# Mutations at the interface of a minibinder and an Escherichia coli 3'-5' exonuclease

The target is a 3'-5' exonuclease from Escherichia coli.

Target sequence: SIKVNGHHEITSTSRTCDHLMIDLETMGKNPDAPIISIGAIFFDPQTGDMGPEFSKTIDLETAGGVIDRDTIKWWLKQSREAQSSIMTDEIPLDDALLQLREFIDENSGEFFVHVWGNGANFDNTILRRSYERQGIPCPWRY

Starting binder sequence: MEDMSREEALEYSRAAVEKAANYVARKIKEAASSSDPEEGRRSVERAFRALRKEIEKAEEILNQ

Predicted structure:
């Protein structure tokens, strides 16, 4: 975060985490896939230092989107630990999307961030589509 | 990543404010029919915070 006494010339950009790594778990591999887990972590791409971290599991009943049958089969084959990880402490999708916005706003000095992901544009696309389905402004530009 | 022009940033903010305002309206409507008034209030408050943030972002751009 930024600014009060002692913060005047310190910009959120000098030590701001402007780069965000996104890692989603989904019930599909299409652009409108339902999100079942959101992981996000700020990092410094020059040093590799990790910053603040966000993690939420999504109640699939609220996720919307288009499920892929092959992805369901894949999840059924995963370990109990992996299956349990996406079914513990779920919250509604809209709450998670609002919390992610606040997480980004709290830790970035910019009204957008540079988003990275495994299969970068794919995770960004899925997350943007989820924001659009919920009618919540997406916190990054593209 | 390319820098946005002032014009592009303002259009993005216009759309974001519109979306946030519509979301607020939807949450107010849901709260009016909610069987849990306290959860309805909290939901609307979260929506208000999102709209306020979009307004702040727009003001920041306009003051550049």
């Amino acid at each position: 975060s930024i600014k009060v006494n002692g913060h005047h010339e310190i910009t959120s950009t000098s030590r701001t985490c402007d780069h965000l790594m996104i890692d989603l778990e989904t019930m599909g591999k299409n652009p409108d896939a339902p999100i079942i887990s959101i992981g996000a972590i700020f990092f410094d791409p020059q040093t590799g230092d990790m910053g603040p971290e966000f993690s939420k599991t999504i109640d699939l009943e609220t996720a919307g989107g288009v499920i892929d049958r092959d992805t369901i089969k894949w999840w059924l084959k995963q370990s109990r630990e992996a299956q349990s990880s996406i079914m513990t402490d779920e919250i509604p999708l809209d709450d998670a999307l609002l919390q992610l916005r606040e997480f980004i706003d709290e830790n970035s000095g910019e009204f957008f961030v540079h988003v990275w992901g495994n299969g970068a544009n794919f995770d960004n696309t899925i997350l943007r589509r989820s924001y659009e389905r919920q009618g919540i402004p997406c916190p990054w530009r593209y | 990543m390319e820098d946005m022009s002032r014009e592009e940033a303002l259009e993005y903010s216009r759309a974001a404010v519109e979306k946030a305002a519509n979301y607020v309206a939807r949450k107010i409507k849901e709260a009016a029919s909610s069987s849990d008034p306290e959860e309805g209030r909290r939901s609307v408050e979260r929506a208000f915070r999102a709209l306020r943030k979009e307004i702040e972002k727009a003001e920041e751009i306009l003051n550049q």

All structures and outcomes described here are computed, and none has been confirmed by experiment.

## Charged and aromatic contacts along the binder's helices

Mutating binder lysine 27 to valine and isoleucine 61 to proline lowers predicted affinity sharply. In the parent sequence, here the starting design, Lys27 forms a salt bridge with target Asp94 and Ile61 rests against target Phe111. The variant cannot be placed reliably. Valine has no charge to offer and proline may distort the second helix, so either could be responsible.

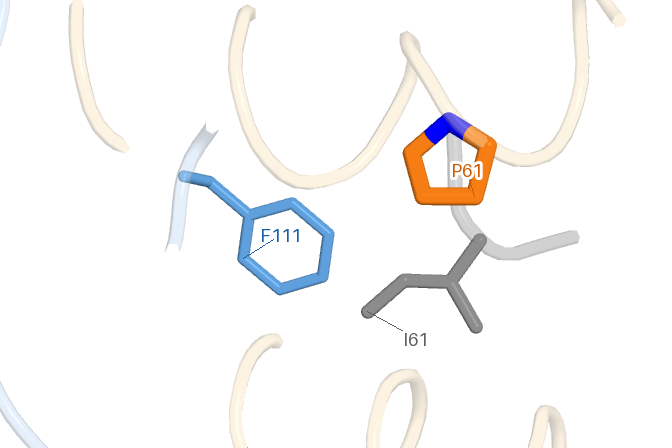
Isoleucine 61 to proline near target Phe111, with the old side chain in gray, the new one in orange and the target in blue. Only one of the repeated predictions is pictured each time, with dashes for its possible hydrogen bonds; the text goes by what most predictions agree on, which may be fewer bonds.

With arginine 46 changed to leucine and lysine 53 to valine, the binder is much less likely to bind, by the model. Leu46 only grazes target Asp95, where arginine makes a salt bridge, and Val53 keeps little of lysine's contact with target Asp105. The binder shifts position, suggesting that these acidic sites favor long, basic partners.

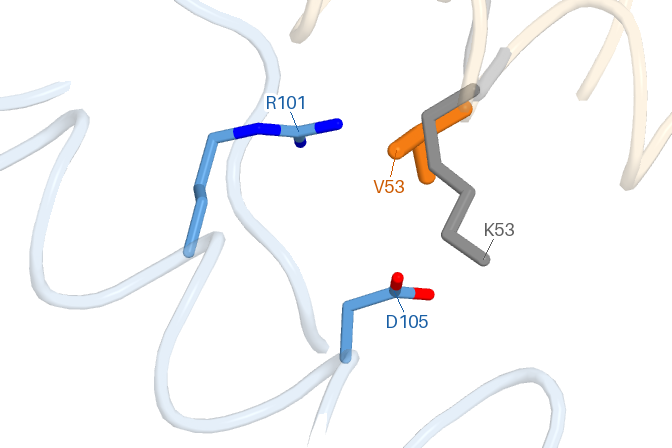
Lysine 53 to valine, with target Arg101 and Asp105.

Predicted affinity falls for tyrosine 12 to glutamate combined with isoleucine 61 to methionine. Tyr12 hydrogen-bonds to the target backbone at Cys138 and Trp140 and lies against target Arg141. Glutamate merely brushes that arginine, despite their opposite charges, and Met61 lets go of target Phe111.

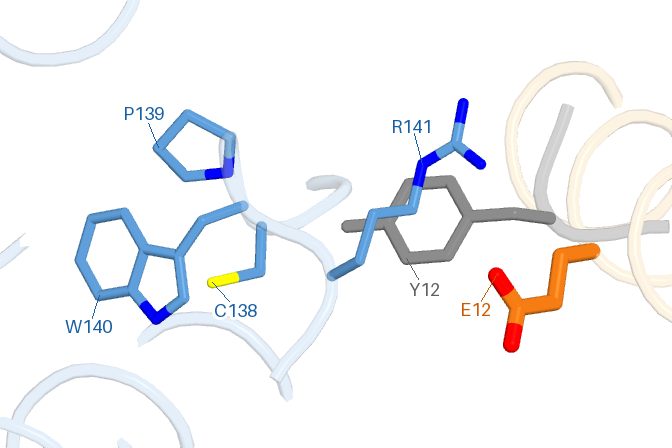
Tyrosine 12 to glutamate, beside target residues Cys138 to Arg141.

A variant combining alanine 9 to aspartate, tyrosine 12 to arginine and arginine 49 to alanine shows a large fall in predicted affinity. No dependable arrangement of the complex emerges. Plausible costs include losing the salt bridge from Arg49 to target Glu102 and replacing the tyrosine with a positive charge near target Arg141.

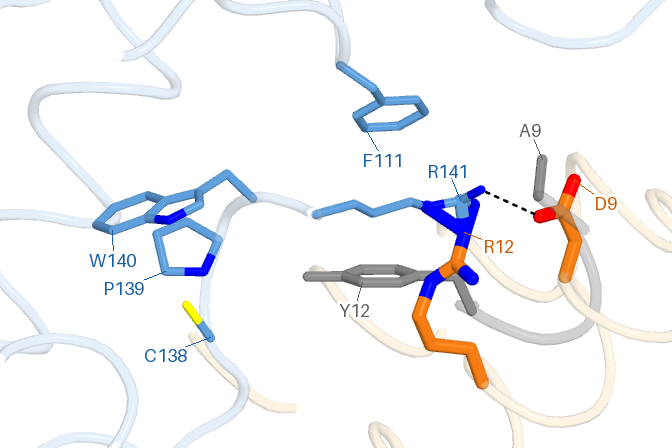
Tyrosine 12 to arginine and alanine 9 to aspartate, with target Phe111 and Cys138 to Arg141.

Changing tyrosine 12 to methionine and lysine 27 to leucine makes binding less likely, by the model. Methionine still lies against target Arg141 but has no hydroxyl for the backbone hydrogen bonds, while leucine gives up the salt bridge to target Asp94. Nonpolar bulk apparently does not make up for these polar interactions.

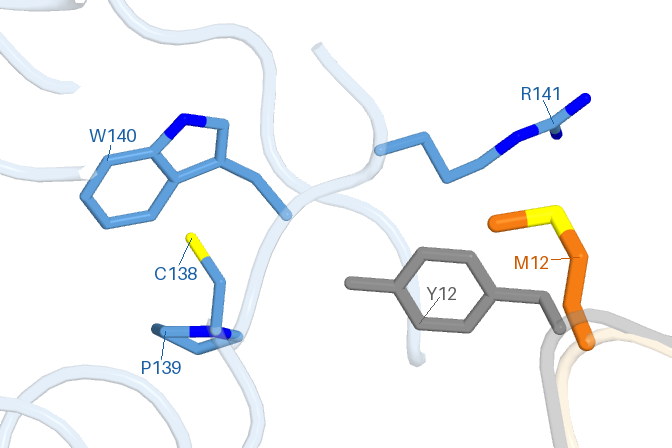
Tyrosine 12 to methionine, with target Cys138, Pro139, Trp140 and Arg141.

Alanine 16 to methionine with arginine 26 to glutamine leaves predicted affinity essentially unchanged. Met16 meets target Pro137 as alanine does. Gln26 loses arginine's hydrogen bond to the backbone of target Gln134, while binder Lys19 gains contact with target Gly135 and Ile136. The effects may offset each other, and the parent sequence is retained.

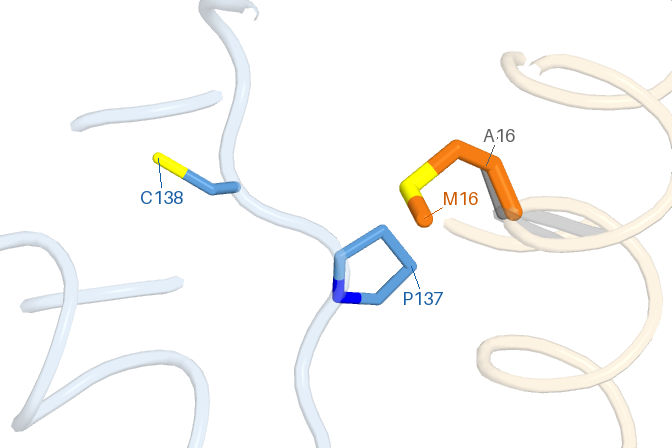
Alanine 16 to methionine, with target Pro137 and Cys138.

Predicted affinity drops steeply when methionine 1 to valine and glutamate 2 to lysine accompany arginine 46 to glutamate. The variant's placement is uncertain. Neither terminal residue has a stable target contact in the parent sequence, so the likelier cause is the charge reversal at position 46, which would put an acid opposite target Asp95.

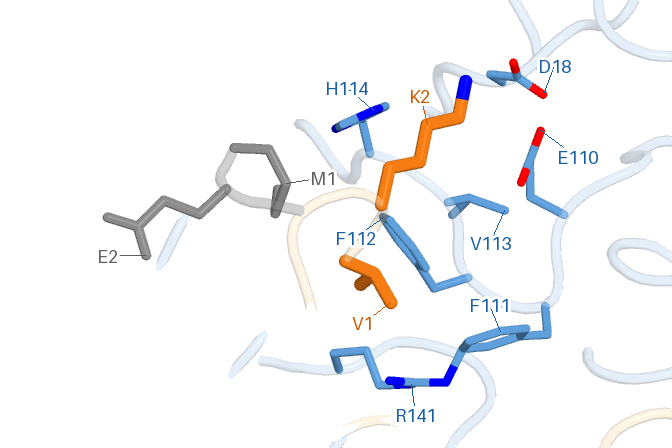
Methionine 1 to valine and glutamate 2 to lysine, overlaid on the parent's pose, with target residues including Phe111, Phe112 and Arg141.

## The target surface around Leu98, Ile136 and Pro137

Tyrosine 12 to arginine together with tyrosine 23 to tryptophan makes the binder far less likely to bind, by the model. In the parent sequence, Tyr23 lies against target Leu98 and Ile136 and hydrogen-bonds to target Asp94. Both tyrosine anchors change at once and the complex is not predicted reliably, so their contributions cannot be separated.

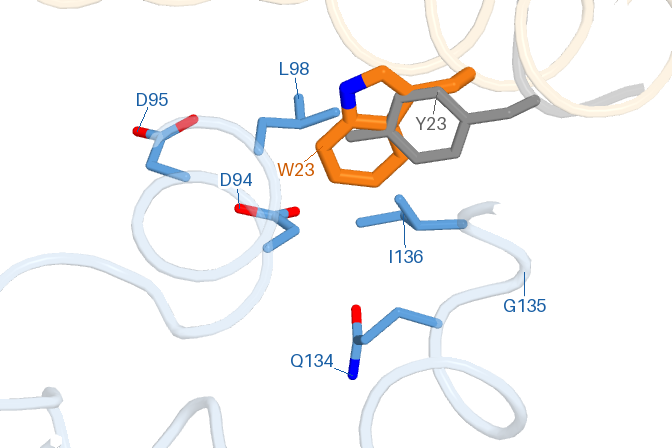
Tyrosine 23 to tryptophan, with target Asp94, Asp95, Leu98 and Gln134 to Ile136.

Pairing tyrosine 23 to tryptophan with glutamate 54 to aspartate causes a large fall in predicted affinity. Again there is no trustworthy structure. Glu54 normally forms a salt bridge with target Arg101 and touches target Pro137. Aspartate may be too short to do so, and tryptophan may be too bulky for its site.

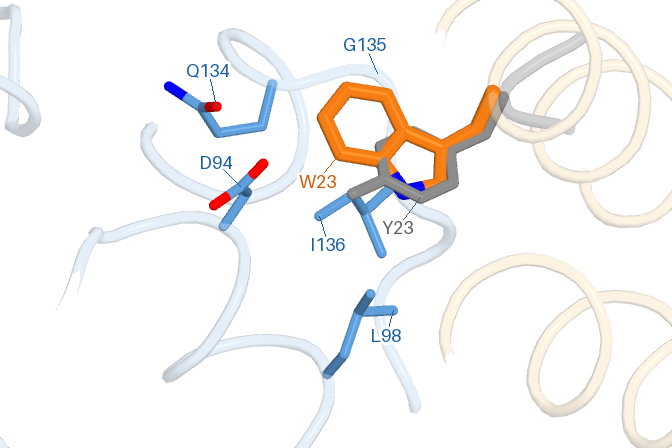
Tyrosine 23 to tryptophan, near target Asp94, Leu98 and Ile136.

For alanine 16 to asparagine with tyrosine 23 to phenylalanine, predicted affinity rises. Asn16 maintains the contact with target Pro137. Phe23 loses the hydrogen bond to target Asp94 but still lies against it and against target Leu98 and Ile136, suggesting that the ring matters more than the hydroxyl. Neither mutation can be credited alone, and both enter the parent sequence.

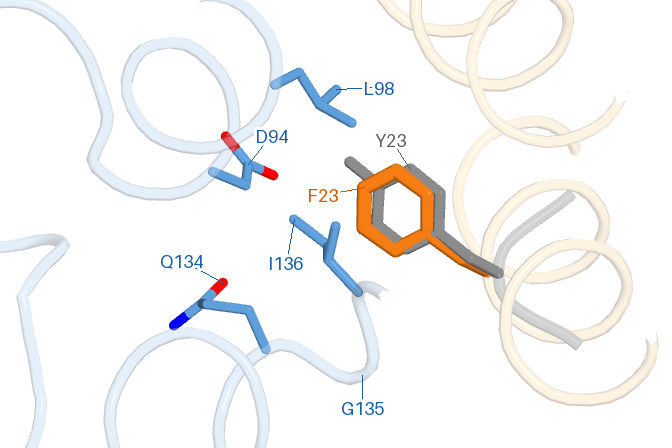
Tyrosine 23 to phenylalanine, with target Asp94, Leu98 and Gln134 to Ile136.

The variant with lysine 19 to methionine and glutamate 60 to phenylalanine is more likely to bind, by the model. Met19 covers target Gly135, Ile136 and Pro137 as lysine does, without bringing a charge to this nonpolar loop. Glu60 has no lasting target contact, whereas Phe60 meets target Phe111 and Phe112, and binder Lys53 now reaches target Phe111 too. Better hydrophobic matching at either site could explain the gain, and both mutations are carried forward.

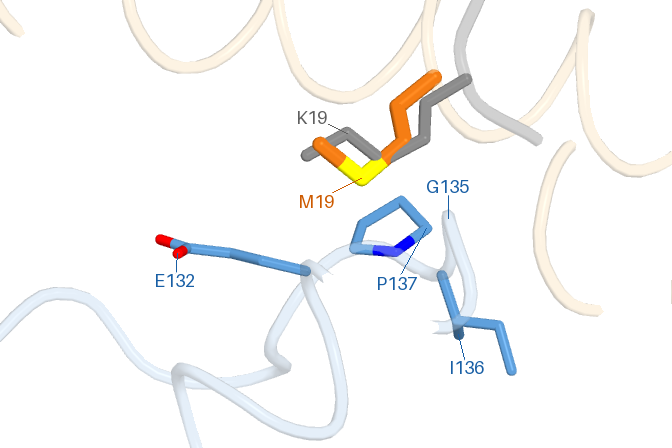
Lysine 19 to methionine, with target Glu132, Gly135, Ile136 and Pro137.

Replacing phenylalanine 23 with glutamate and glutamate 56 with aspartate greatly reduces predicted affinity. Glu23 still touches target Leu98 and Ile136, but it sets a charge against these hydrophobic residues and close to target Asp94, which probably repels it. Asp56 makes fuller contact with target Phe111, yet binder Tyr12 loses its contact with target Arg141 and binder Arg46 its salt bridge to target Asp95.

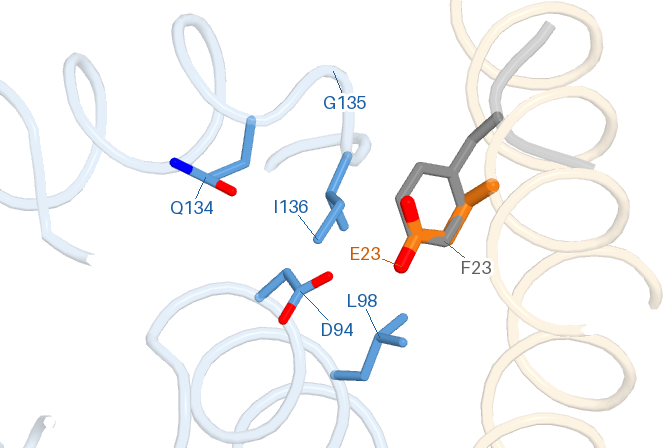
Phenylalanine 23 to glutamate, with target Asp94, Leu98 and Ile136.

## The target's acidic helix and its Phe111 and Phe112 loop

Aspartate 3 to glutamate, arginine 46 to methionine and isoleucine 61 to proline together leave the binder much less likely to bind, by the model. Position 3 makes no persistent contact either way. Met46 settles against target Leu98 and Gln99 but cannot form the salt bridge to target Asp95, and Pro61 loses isoleucine's contact with target Phe112. Binder Glu30 also approaches target Asp94, possibly adding repulsion.

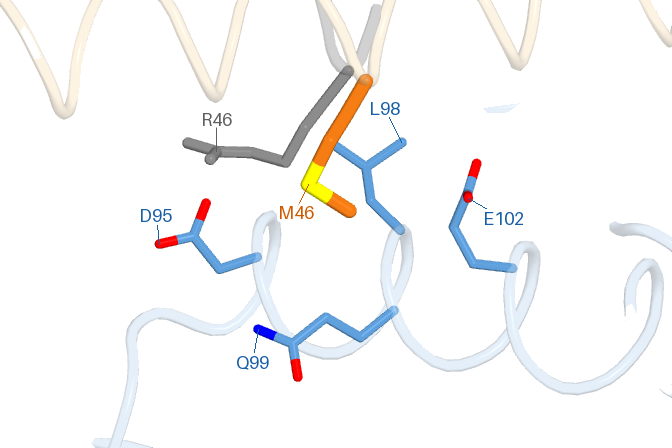
Arginine 46 to methionine, with target Asp95, Leu98, Gln99 and Glu102.

A large fall in predicted affinity follows lysine 27 to tyrosine, arginine 49 to aspartate and phenylalanine 60 to serine. The model cannot position this variant with confidence. The mutations remove the basic partners of target Asp94 and Glu102 and the ring that meets target Phe111 and Phe112. Any of these losses could contribute, as could repulsion between Asp49 and target Glu102.

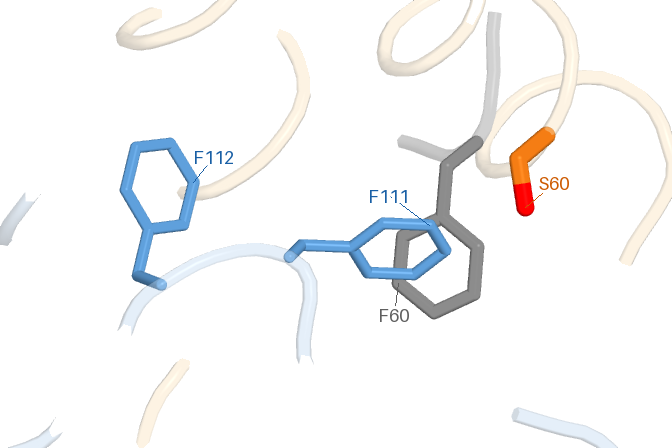
Phenylalanine 60 to serine, with target Phe111 and Phe112.

With lysine 27 to arginine and lysine 57 to tryptophan, predicted affinity falls. Arg27 keeps the salt bridge to target Asp94 and extends to target Asp95. Trp57 retains contact with target Phe111 and Phe112, adds target Arg141 and removes a positive charge near target Arg101. Although binder Met4 loses contact with target Arg141, these changes look mostly favorable and do not readily explain the outcome.

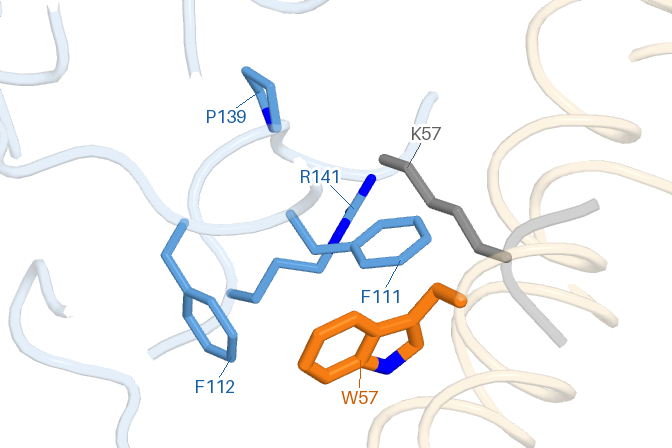
Lysine 57 to tryptophan, with target Phe111, Phe112, Pro139 and Arg141.

## The target surface around Arg101 and its neighboring loops

Serine 13 to alanine, alanine 50 to valine and glutamate 56 to alanine make the binder more likely to bind, by the model. Position 13 remains outside the interface, though alanine may stabilize the helix. Val50 rests against target Arg101 and Pro137, in place of a hydrogen bond from the Ala50 backbone to that arginine, and Ala56 contacts target Phe111 more fully than glutamate does. Binder Arg46 and Lys53 gain salt bridges to target Glu102 and Asp105, respectively. The group may improve the overall fit, and all three mutations join the parent sequence.

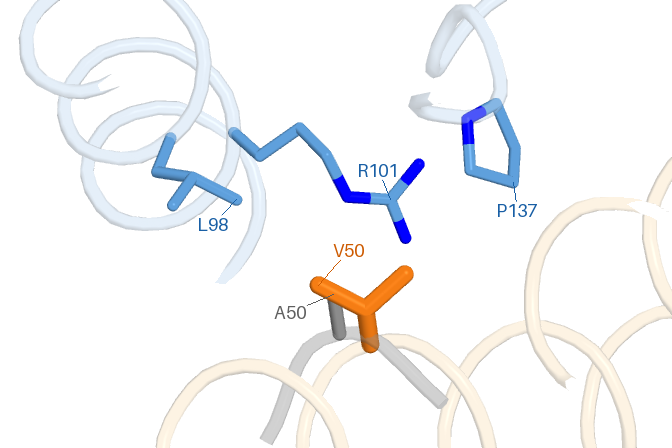
Alanine 50 to valine, with target Leu98, Arg101 and Pro137.

Predicted affinity falls sharply for methionine 19 to tryptophan with lysine 53 to arginine. Arg53 preserves lysine's contacts, while Trp19 reaches target Leu98 and hydrogen-bonds to the backbone of target Gly135. However, the binder moves, and its Ala20, Phe23 and Arg26 lose their interactions with target Pro137, Ile136 and Gln134, respectively. The large indole ring may be displacing the first helix.

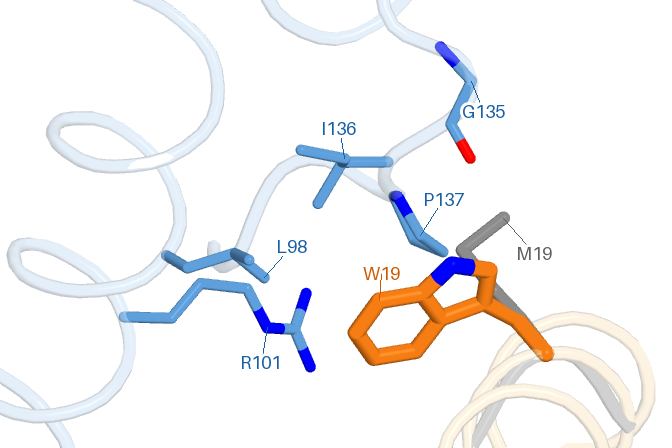
Methionine 19 to tryptophan, with the parent overlaid on the new pose, near target Leu98, Arg101 and Gly135 to Pro137.

The combination of glutamate 54 to glutamine and lysine 57 to phenylalanine is less likely to bind, by the model. Gln54 still touches target Pro137 but forfeits the salt bridge to target Arg101. Phe57 contacts target Val4, Phe111 and Phe112 but lacks lysine's hydrogen bond to the backbone of target Pro139. The binder shifts, and new contacts near the target's N-terminus apparently do not compensate for losses at target Asp95 and Phe112.

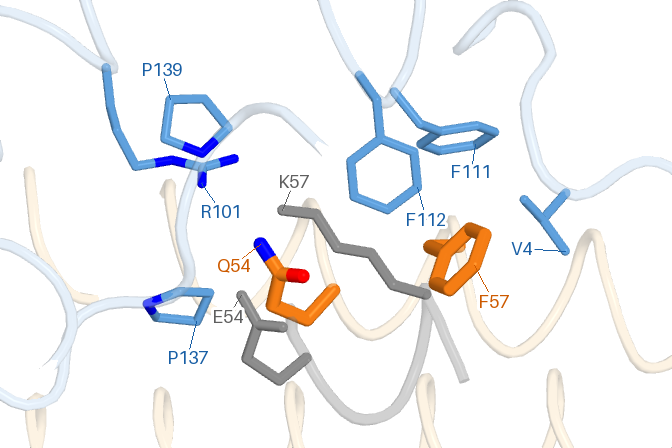
Lysine 57 to phenylalanine and glutamate 54 to glutamine, with target Val4, Arg101, Phe111, Phe112, Pro137 and Pro139.

When lysine 57 to phenylalanine is joined by phenylalanine 60 to tryptophan and isoleucine 61 to valine, predicted affinity falls. Both new rings meet target Phe111 and Phe112, Trp60 also reaches target Ile2 and His8, and Val61 trades target Phe112 for Ile2. The hydrogen bond to target Pro139 disappears, and in the shifted complex binder Arg46 loses target Asp95 and Leu98. Added aromatic bulk may draw the second helix away from its other contacts.

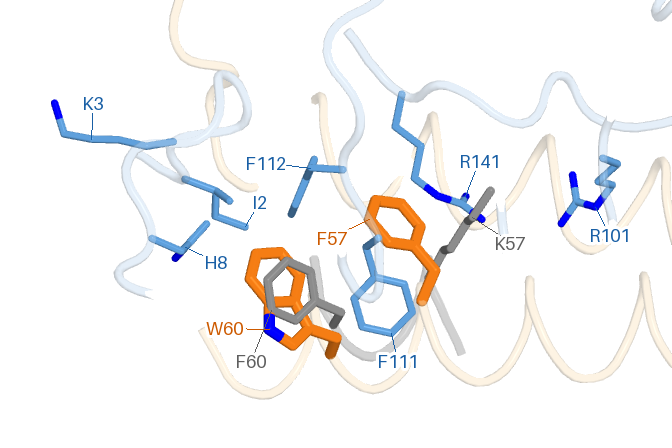
Lysine 57 to phenylalanine and phenylalanine 60 to tryptophan, with target residues including Ile2, His8, Phe111, Phe112 and Arg141.

## The resulting design and the target's preferences

The best design carries Ala13, Asn16, Met19, Phe23, Val50, Ala56 and Phe60. Its predicted affinity is far higher than that of the starting design, and its interface is modelled with confidence.

Final binder sequence: MEDMSREEALEYARANVEMAANFVARKIKEAASSSDPEEGRRSVERAFRVLRKEIAKAEFILNQ

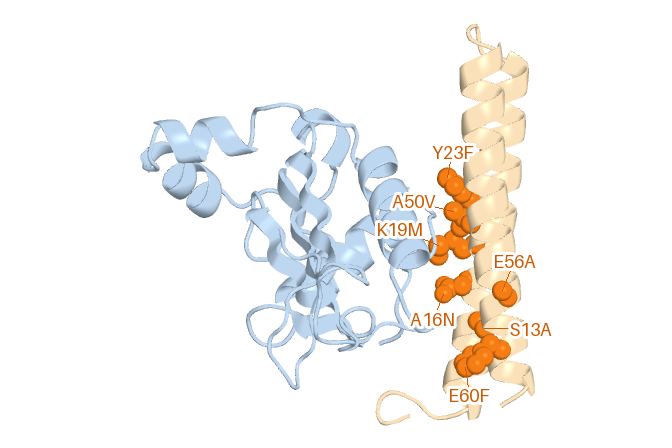
The final complex, with the target in pale blue, the binder in pale orange and side chains that differ from the start as orange spheres.

Because every variant combines mutations, preferences at individual positions are inferences. The predictions favor a hydrophobic center, with binder Met19 and Phe23 covering target Leu98 and the Gly135 to Pro137 loop, and compact residues at binder positions 16, 20 and 50 against target Pro137. They also favor nonpolar side chains facing target Phe111 and Phe112, supplied by binder Ala56, Phe60 and Ile61.

Around these patches, the predictions favor long charged side chains: binder Arg46, Arg49 and Lys53 for target Asp95, Glu102 and Asp105, and binder Glu54 for target Arg101. Binder Tyr12 is worth keeping for its contact with target Arg141 and its hydrogen bond to the backbone of target Trp140, and binder Lys57 for its hydrogen bond to the backbone of target Pro139. Every variant that replaces binder Lys27 also loses predicted affinity, although its salt bridge is not a feature of the final model.

The predictions argue against acidic residues at binder positions 23, 46 and 49, proline at 61, and large rings at 19 or 57. Tryptophan at 23 or 60 likewise appears only in variants with lower predicted affinity. Added bulk is disfavored when its new contacts come at the expense of those elsewhere along the helices.